# Reworking a nanobody against a GntR-family regulator, one step at a time

The target is a GntR-family transcriptional regulator from Natribacillus halophilus; the sequence used may be only one domain of it.

Target sequence: MLTIDARSTEPIYRQIINQIKEQVARGILKVDDKIPSVRELSSQIVVNPNTVSKAYQELEREGIIVTMRGRGTFINEYIPDEIPTKAIEHVRTQIKQIVLEGYYAGIEKEVMQDWVACYYNQLGGKS

Starting nanobody, numbered sequentially along the chain shown: DVQLVESGGGLVQPGGSLRLSCAASESSVMKYALAWYRQGPGEQRELVAVINSRGKSAYADSVKGRFTISRDNAKNMVYLLMSNLRPEDTAVYYCNRYRSSPWGQGTQVTVSS

A model of the two together, with the target as the first chain:
């Protein structure tokens, strides 16, 4: 369920977008989950349907949701606009540092591998 | 499980072109984002290109402008058209559902010299 803060400096349609993206990233909303229609959501959070429609149009353009005629609106698999090579390299560098720290702390390789798997499972991601 | 089988690899000269194919055993996989990955000698496997069920695609910087990913949902096929190939493109290429495992056998692409 979304929580809208009318006192925020962030526009309401942006709050809708960001909260849906967060729920997808956290695994609360999963691929193929059905989400409320524009009208249903606007009633649930008491927001102008045009504002909800604007948010849904942006989410659909980004590929986060897909609307299937006669069936509703569903969570889609997100793909980036570009493969984020710099972000990937940054993560690799951070892991190198973590492994070094773990080595000197006496953490076994298998323990670190289990932690990585656990945290990916919490996100609903697949490896 | 649904199987994805890669084919079309081979030996090609620098500057050449090659088209890789990926055949899905069931149409159910075509509702997902599908991707090509590659692993060069002594390197980690890297994402090369991804395409969602609606045809939106994204590429690694190293191949942008030279490689084109495409899909044919009616034929249960995904393709990677590789143009202007370079020696650093030498790798085993894998097709898979985006961010999924396990991996198939892959198809070897070798760019000579």
């Amino acid at each position: 369920m979304l929580t809208i803060d009318a006192r925020s400096t962030e526009p309401i349609y942006r709050q809708i977008i960001n909260q849906i993206k967060e729920q997808v990233a956290r695994g609360i909303l999963k691929v193929d989950d059905k989400i409320p229609s524009v009208r249903e959501l606007s009633s649930q959070i008491v927001v102008n349907p045009n504002t909800v429609s604007k948010a849904y149009q942006e989410l659909e353009r980004e590929g986060i949701i897909v609307t299937m005629r006669g069936r509703g609106t569903f969570i889609n698999e997100y793909i980036p606009d570009e493969i984020p090579t710099k972000a990937i390299e940054h993560v690799r560098t951070q892991i190198k540092q973590i492994v070094l720290e773990g080595y000197y702390a006496g953490i076994e390789k298998e323990v670190m591998q289990d932690w990585v798997a656990c945290y990916y499972n919490q996100l609903g991601g697949k490896s | 499980d649904v199987q994805l089988v890669e084919s079309g690899g081979g030996l090609v000269q620098p500057g050449g072109s090659l088209r890789l194919s990926c055949a899905a055993s069931e149409s159910s996989v075509m509702k997902y984002a599908l991707a090509w990955y590659r692993q060069g000698p002594g390197e980690q496997r890297e994402l090369v290109a991804v395409i969602n069920s609606r045809g939106k695609s994204a590429y690694a910087d190293s191949v942008k402008g030279r490689f084109t990913i495409s899909r044919d949902n009616a034929k249960n096929m995904v393709y990677l058209l590789m143009s202007n190939l370079r020696p650093e493109d030498t790798a085993v290429y894998y097709c898979n559902r985006y961010r999924s495992s396990p991996w198939g056998q892959g198809t070897q692409v070798t760019v000579s010299s």

All structures here are computed models, and whether each change helps or hurts binding is likewise a computed prediction that no experiment has confirmed.

## 1. Ser57 to Thr with Ser100 to Glu

Our model estimates that Ser57 to Thr together with Ser100 to Glu boosts binding, so both carry forward into the template. Residue 57 is in CDR2, where serine and threonine alike make only faint contact with the target's Ile79 and Asp81. Residue 100 is in CDR3. Serine there grazes the target's Ser127, while glutamate lies near Lys126. Attraction between these opposite charges may help, but the contacts are slight and the two substitutions are not separated.

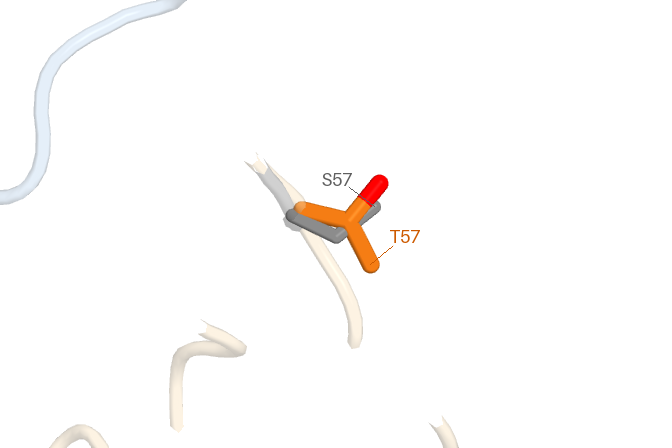
Ser57 to Thr, with the old side chain in gray and the new one in orange, the old binder laid onto the new pose; no target residue, which would be blue, is close enough to be drawn. The close-ups each come from a single predicted structure, whose polar contacts are dashed; a bond that most other predictions lack is treated as absent in the text.

## 2. Arg99 to Phe

When Arg99 to Phe is introduced, the complex with the target is predicted to be weaker, and the template stays as it was. Arg99 is in CDR3 and has only a light contact with the target's Tyr78. The model cannot place Phe99 reliably, so there is no new contact to interpret. The substitution trades a positive charge for a neutral aromatic ring, but so slight a starting contact does not really explain the loss.

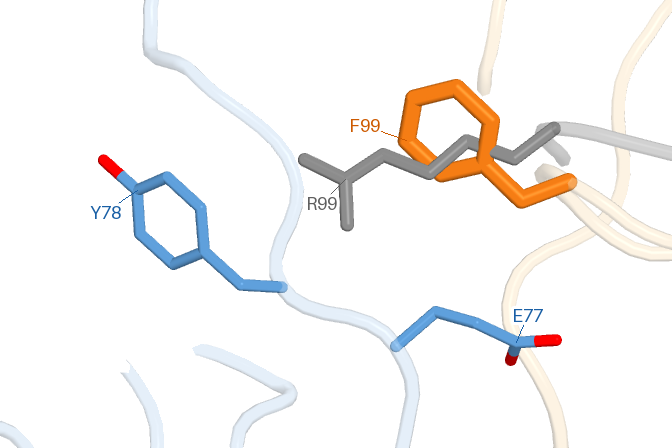
Arg99 to Phe, with the target's Glu77 and Tyr78.

## 3. Tyr98 to Trp

Owing to Tyr98 to Trp, the modelled complex strengthens, and Trp98 joins the template. This CDR3 side chain already rests against the target's Ile79 and Pro80. Tryptophan keeps both contacts and adds Tyr78. The likely reason is size: a larger aromatic surface can cover more of this mostly nonpolar stretch of the target loop.

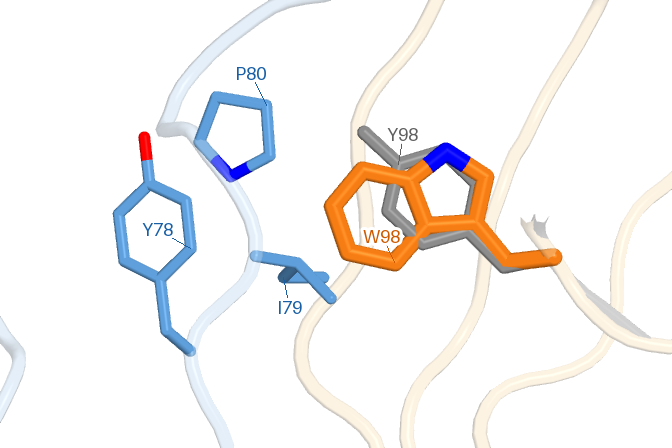
Tyr98 to Trp, the old binder laid onto the new pose, with the target's Tyr78, Ile79 and Pro80.

## 4. Tyr32 to Arg

Basically, Tyr32 to Arg pushes predicted binding nowhere, and the template keeps its tyrosine. Residue 32, in CDR1, sits at the margin of the interface, and either side chain makes only marginal contact with the target's Glu77. An arginine near a glutamate might be expected to help, yet no salt bridge appears between them. Meanwhile, the binder's Arg54 loses its salt bridge with the target's Asp32 in this model, which may offset any benefit.

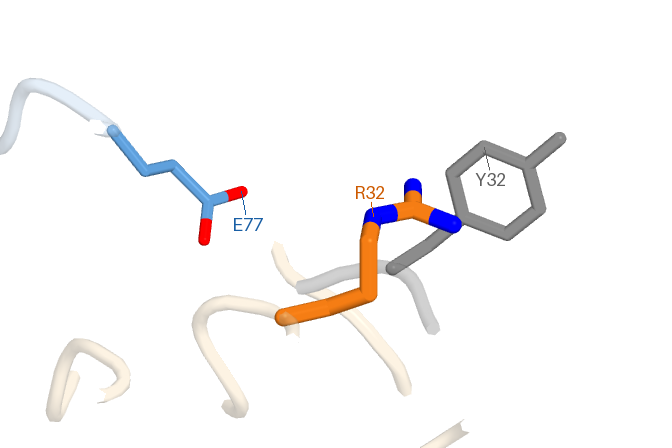
Tyr32 to Arg, with the target's Glu77.

## 5. Val50 to Met with Asn52 to Gln

Against the template, Val50 to Met plus Asn52 to Gln likely loses on binding, and neither is kept. Both positions are in CDR2. Val50 packs against the target's Ile79 and Ile83; Met50 keeps Ile79 but exchanges Ile83 for Pro80. The side chain of Asn52 hydrogen-bonds to the backbone of Glu77 and packs on Glu77 and Ile79. Gln52 retains the hydrogen bond but loses the packing on Glu77. Nearby, Ser53 gives up a hydrogen bond to Glu77, while the binder's Ala60 gains contact with Ile83. The longer side chains may disturb a close fit, though the pair leaves open which one matters more.

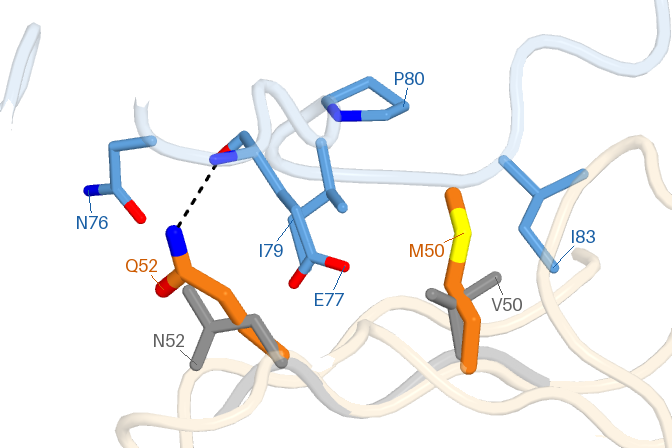
Val50 to Met and Asn52 to Gln, the old binder laid onto the new pose, with the target's Asn76, Glu77, Ile79, Pro80 and Ile83.

## 6. Lys56 to Asn

Model says Lys56 to Asn weakens the predicted interface with the target, so the lysine stays in the template. From CDR2, Lys56 forms a salt bridge with the target's Asp81, and its side chain hydrogen-bonds to the backbone of Ile79. Asn56 still packs on Ile79 but makes neither polar contact. Asparagine is shorter and uncharged, which probably accounts for much of the loss. Contacts from the binder's Asn52 and Ser53 to Glu77 also disappear.

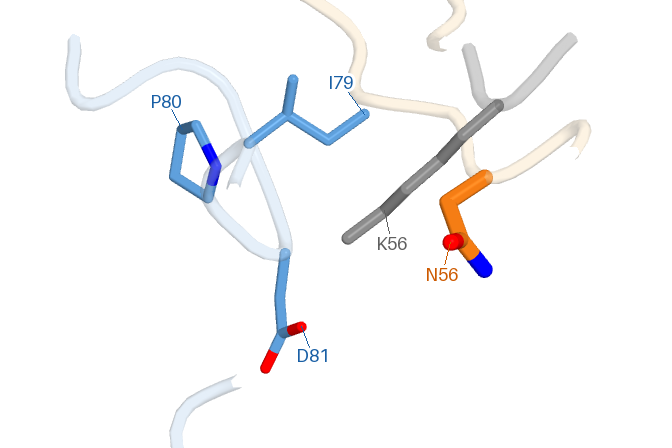
Lys56 to Asn, with the target's Ile79, Pro80 and Asp81.

## 7. Tyr32 to Ala

Our model estimates that Tyr32 to Ala does not change binding, and the template is retained. Alanine removes nearly all of the CDR1 side chain, yet the contact with the target's Glu77 is as faint as before. Along with the arginine result, this suggests that the tyrosine contributes little here.

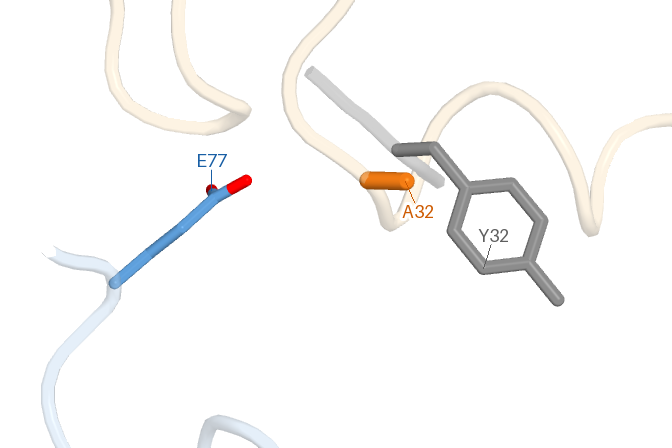
Tyr32 to Ala, with the target's Glu77.

## 8. Tyr32 to Gly with Ala33 to Pro

When Tyr32 to Gly and Ala33 to Pro are introduced together, the complex with the target is predicted to be much tighter, and both enter the template. Gly32 still only grazes the target's Glu77. Next to it in CDR1, Ala33 had made a backbone hydrogen bond to Glu77; Pro33 loses that bond but packs against both Glu77 and Ile79. Proline's larger nonpolar surface may more than compensate. Since position 32 tolerated two earlier replacements, proline is the likelier source of the gain, but glycine was not tested alone.

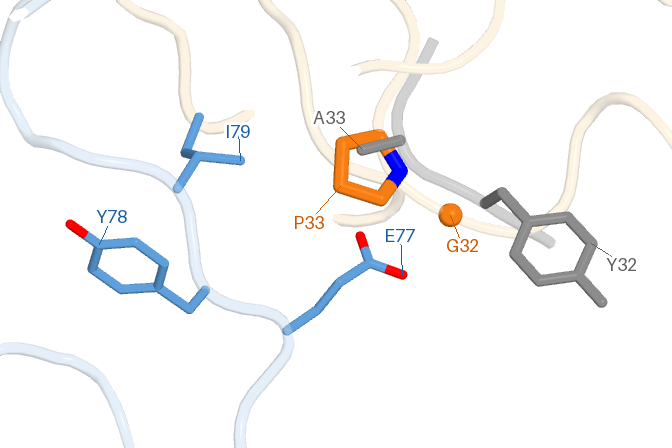
Tyr32 to Gly and Ala33 to Pro, with the target's Glu77, Tyr78 and Ile79.

## 9. Arg54 to Tyr with Lys56 to Met

Owing to Arg54 to Tyr and Lys56 to Met, the predicted complex weakens greatly, and the template is unchanged. In CDR2, Arg54 pairs with the target's Asp32 through a salt bridge and hydrogen-bonds to Asn76. Tyr54 makes a hydrogen bond to Asp32 and packs on Val66, Met68 and Glu77. Met56 has only light contact with Asn76 and Ile79, without lysine's salt bridge to Asp81 or hydrogen bond to Ile79. Losing two positive charges opposite two aspartates is a plausible cause, and tyrosine's new packing does not make up for it.

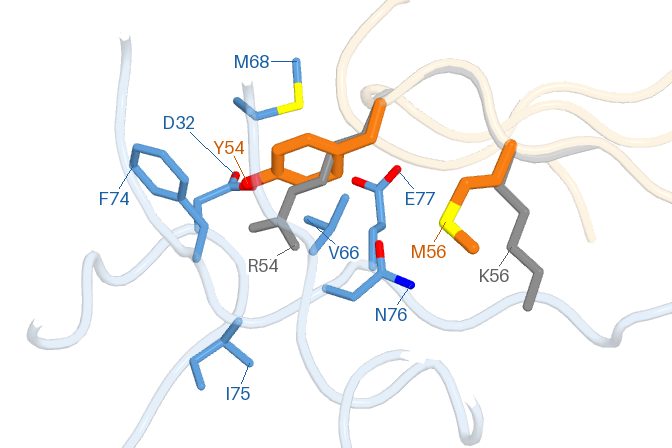
Arg54 to Tyr and Lys56 to Met, the old binder laid onto the new pose, with the target's Asp32, Val66, Met68, Asn76 and Glu77 among the residues drawn.

## 10. Ala58 to Ser with Trp98 to Tyr

Basically, Ala58 to Ser with Trp98 to Tyr pushes predicted binding sharply downward, and the template keeps Ala58 and Trp98. At the end of CDR2, Ala58 packs on the target's Glu82. Ser58 instead directs side-chain hydrogen bonds to the backbone of Pro80, Asp81 and Ile83. In CDR3, Tyr98 has only light contact with Ile79 and Pro80, where Trp98 packed on Tyr78 as well. The smaller aromatic ring probably costs something, but the serine's share is unknown.

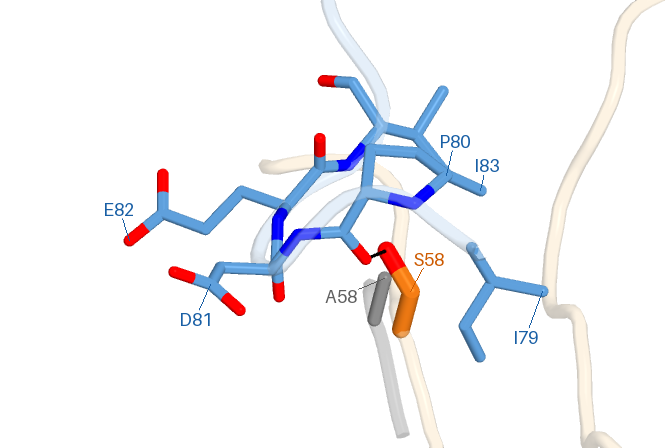
Ala58 to Ser, with the target's Ile79, Pro80, Asp81, Glu82 and Ile83.

## 11. Asn52 to Lys with Thr57 to Ile

Against the template, Asn52 to Lys plus Thr57 to Ile likely loses heavily on binding, and both are dropped. Asn52 holds the backbone of the target's Glu77 and packs on Glu77 and Ile79, whereas Thr57 makes only slight contacts. Neither new side chain is placed reliably. Lysine is longer than asparagine and charged, so it may not fill the same role, but the pair hides each substitution's share.

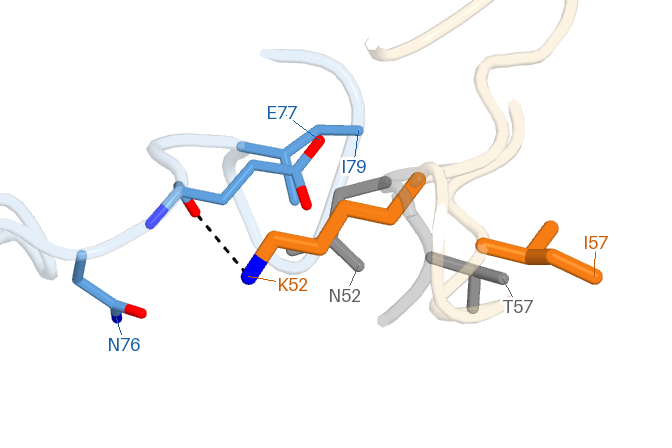
Asn52 to Lys and Thr57 to Ile, with the target's Asn76, Glu77 and Ile79.

## 12. Arg54 to Leu

Model says Arg54 to Leu weakens the predicted interface with the target, and the arginine remains in the template. Leu54 gives up the salt bridge with the target's Asp32 and the hydrogen bond to Asn76, leaving a slight contact with Glu77. An uncharged, nonpolar side chain cannot replace those polar interactions, which likely explains the drop.

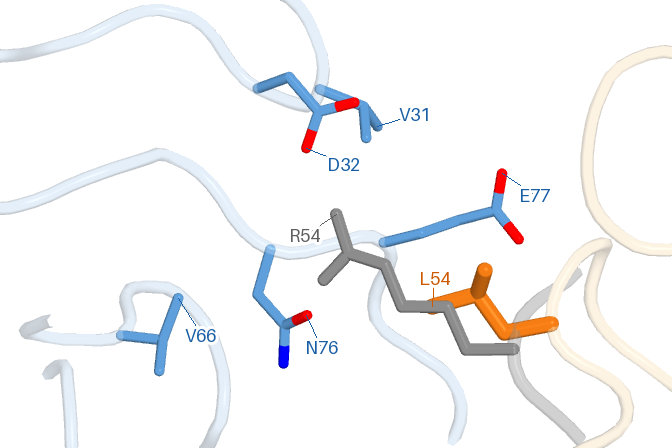
Arg54 to Leu, with the target's Val31, Asp32, Val66, Asn76 and Glu77.

## 13. Ser53 to Tyr with Tyr59 to Phe

Our model estimates that Ser53 to Tyr and Tyr59 to Phe together diminish binding, and the template stands. In CDR2, Tyr53 keeps the backbone hydrogen bond to the target's Glu77 but loses serine's second hydrogen bond to that residue. Phe59 preserves the backbone-to-backbone bond with Ile83. The binder's Arg54 also loses its bond to Asn76. Tyrosine's bulk at position 53 may be responsible, though neither substitution is isolated.

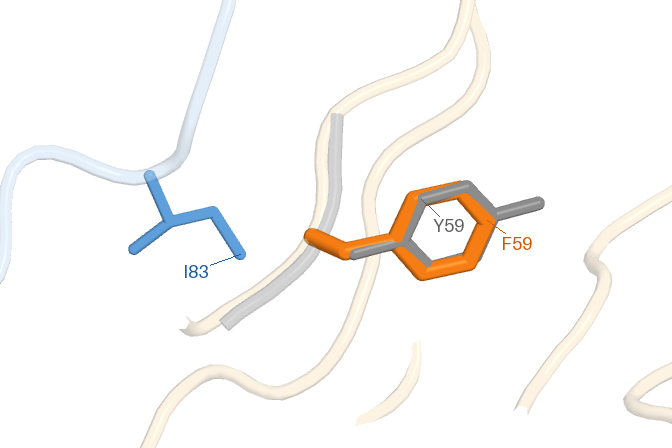
Tyr59 to Phe, with the target's Ile83.

## 14. Pro33 to Lys with Val50 to Pro

When Pro33 to Lys and Val50 to Pro are introduced, the complex with the target is predicted to be far weaker, and the template keeps Pro33 and Val50. Pro33 packs on the target's Glu77 and Ile79, and Val50 also packs on Ile79. Neither replacement is modelled with confidence. Putting a charged lysine where a nonpolar side chain met Ile79 is one likely problem, but the two effects cannot be divided.

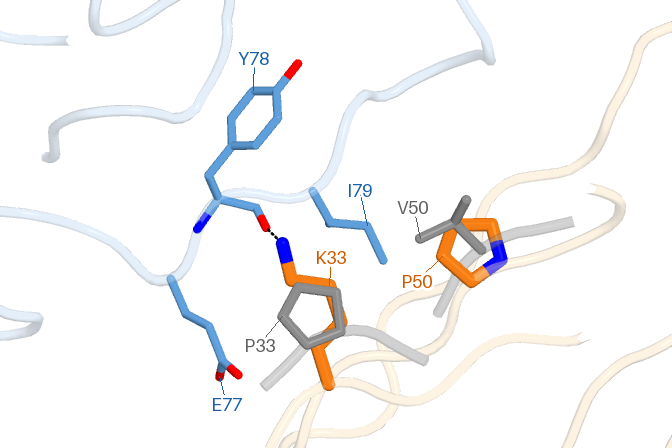
Pro33 to Lys and Val50 to Pro, with the target's Glu77, Tyr78 and Ile79.

## 15. Asn52 to Arg with Arg54 to Glu

Owing to Asn52 to Arg and Arg54 to Glu, the predicted complex weakens severely, and neither is adopted. The template's Asn52 contacts to the target's Glu77 and Ile79, and its Arg54 contacts to Asp32 and Asn76, have no dependable replacements. Glutamate at 54 would put a negative charge where arginine had paired with an aspartate, so repulsion is a reasonable suspicion.

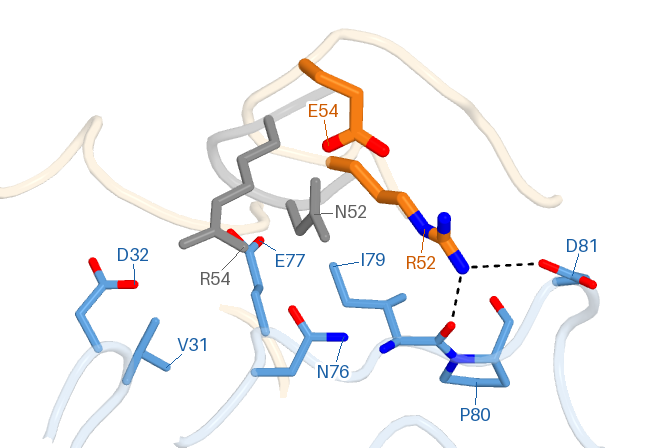
Asn52 to Arg and Arg54 to Glu, with the target's Asp32, Asn76, Glu77 and Ile79 among the residues drawn.

## 16. Asn52 to Phe with Lys56 to Trp

Basically, Asn52 to Phe plus Lys56 to Trp pushes predicted binding steeply downward, and the template is left alone. Both new CDR2 side chains are uncertain in the model. Neither aromatic ring can reproduce lysine's salt bridge to the target's Asp81, and phenylalanine lacks the polar group that asparagine uses to bond the backbone of Glu77.

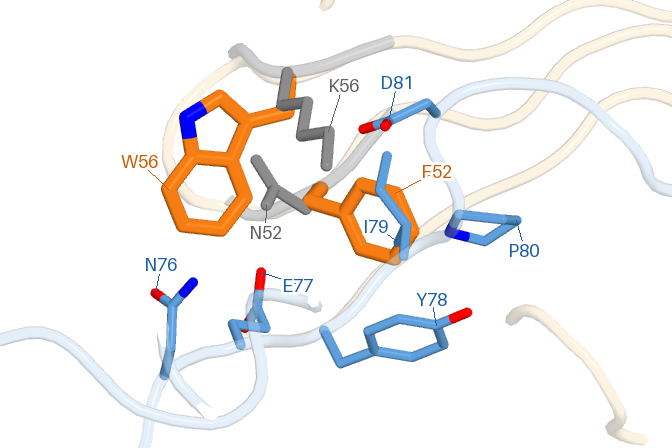
Asn52 to Phe and Lys56 to Trp, the variant laid onto the earlier design's pose, with the target's Glu77, Ile79 and Asp81 among the residues drawn.

## The final design

The best design overall is the template from step 8, carrying Gly32, Pro33, Thr57, Trp98 and Glu100. It is predicted to bind far better than the starting nanobody, with moderate confidence in the modelled interface.

Final sequence: DVQLVESGGGLVQPGGSLRLSCAASESSVMKGPLAWYRQGPGEQRELVAVINSRGKTAYADSVKGRFTISRDNAKNMVYLLMSNLRPEDTAVYYCNRWRESPWGQGTQVTVSS

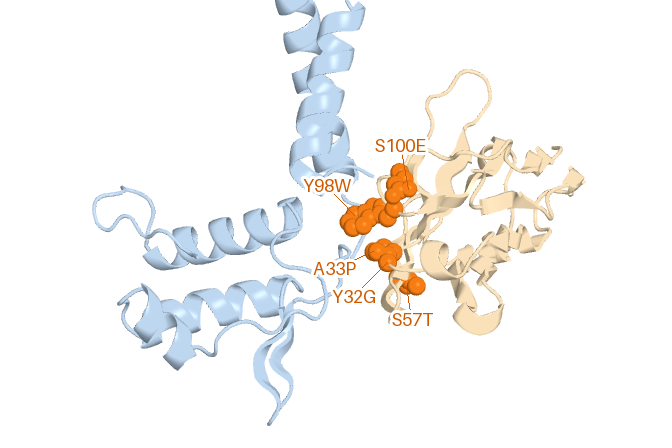
The whole final complex, with the target in pale blue, the binder in pale orange, and the side chains that differ from the start as orange spheres.

## What this target wants from a binder

The predictions favor a binder that covers the target loop from Asn76 to Ile83 with nonpolar surface and meets its acidic residues with positive charge.

For the nonpolar part, a large aromatic at position 98 is favored, with tryptophan ahead of tyrosine. Proline at 33 and valine at 50 both meet Ile79, and the replacements tried for them were predicted to be worse, though only in pairs.

For the polar part, Arg54 and Lys56 matter most clearly. They face Asp32 and Asp81, and a single neutral replacement at either position was enough to weaken predicted binding. Asn52 appears to need its compact, polar side chain: glutamine, lysine, arginine and phenylalanine all fared worse, but always alongside another substitution. Ser53 also seems best left small, with the same doubt.

Arg99 is worth keeping, although its contacts do not show why. Position 32 is permissive, so it is a poor place to look for large gains on its own.

What to avoid is losing positive charge opposite the aspartates, or swapping Asn52 for something longer or bulkier. New contacts alone are no guarantee: Tyr54 and Ser58 both gained some in variants predicted to be far weaker.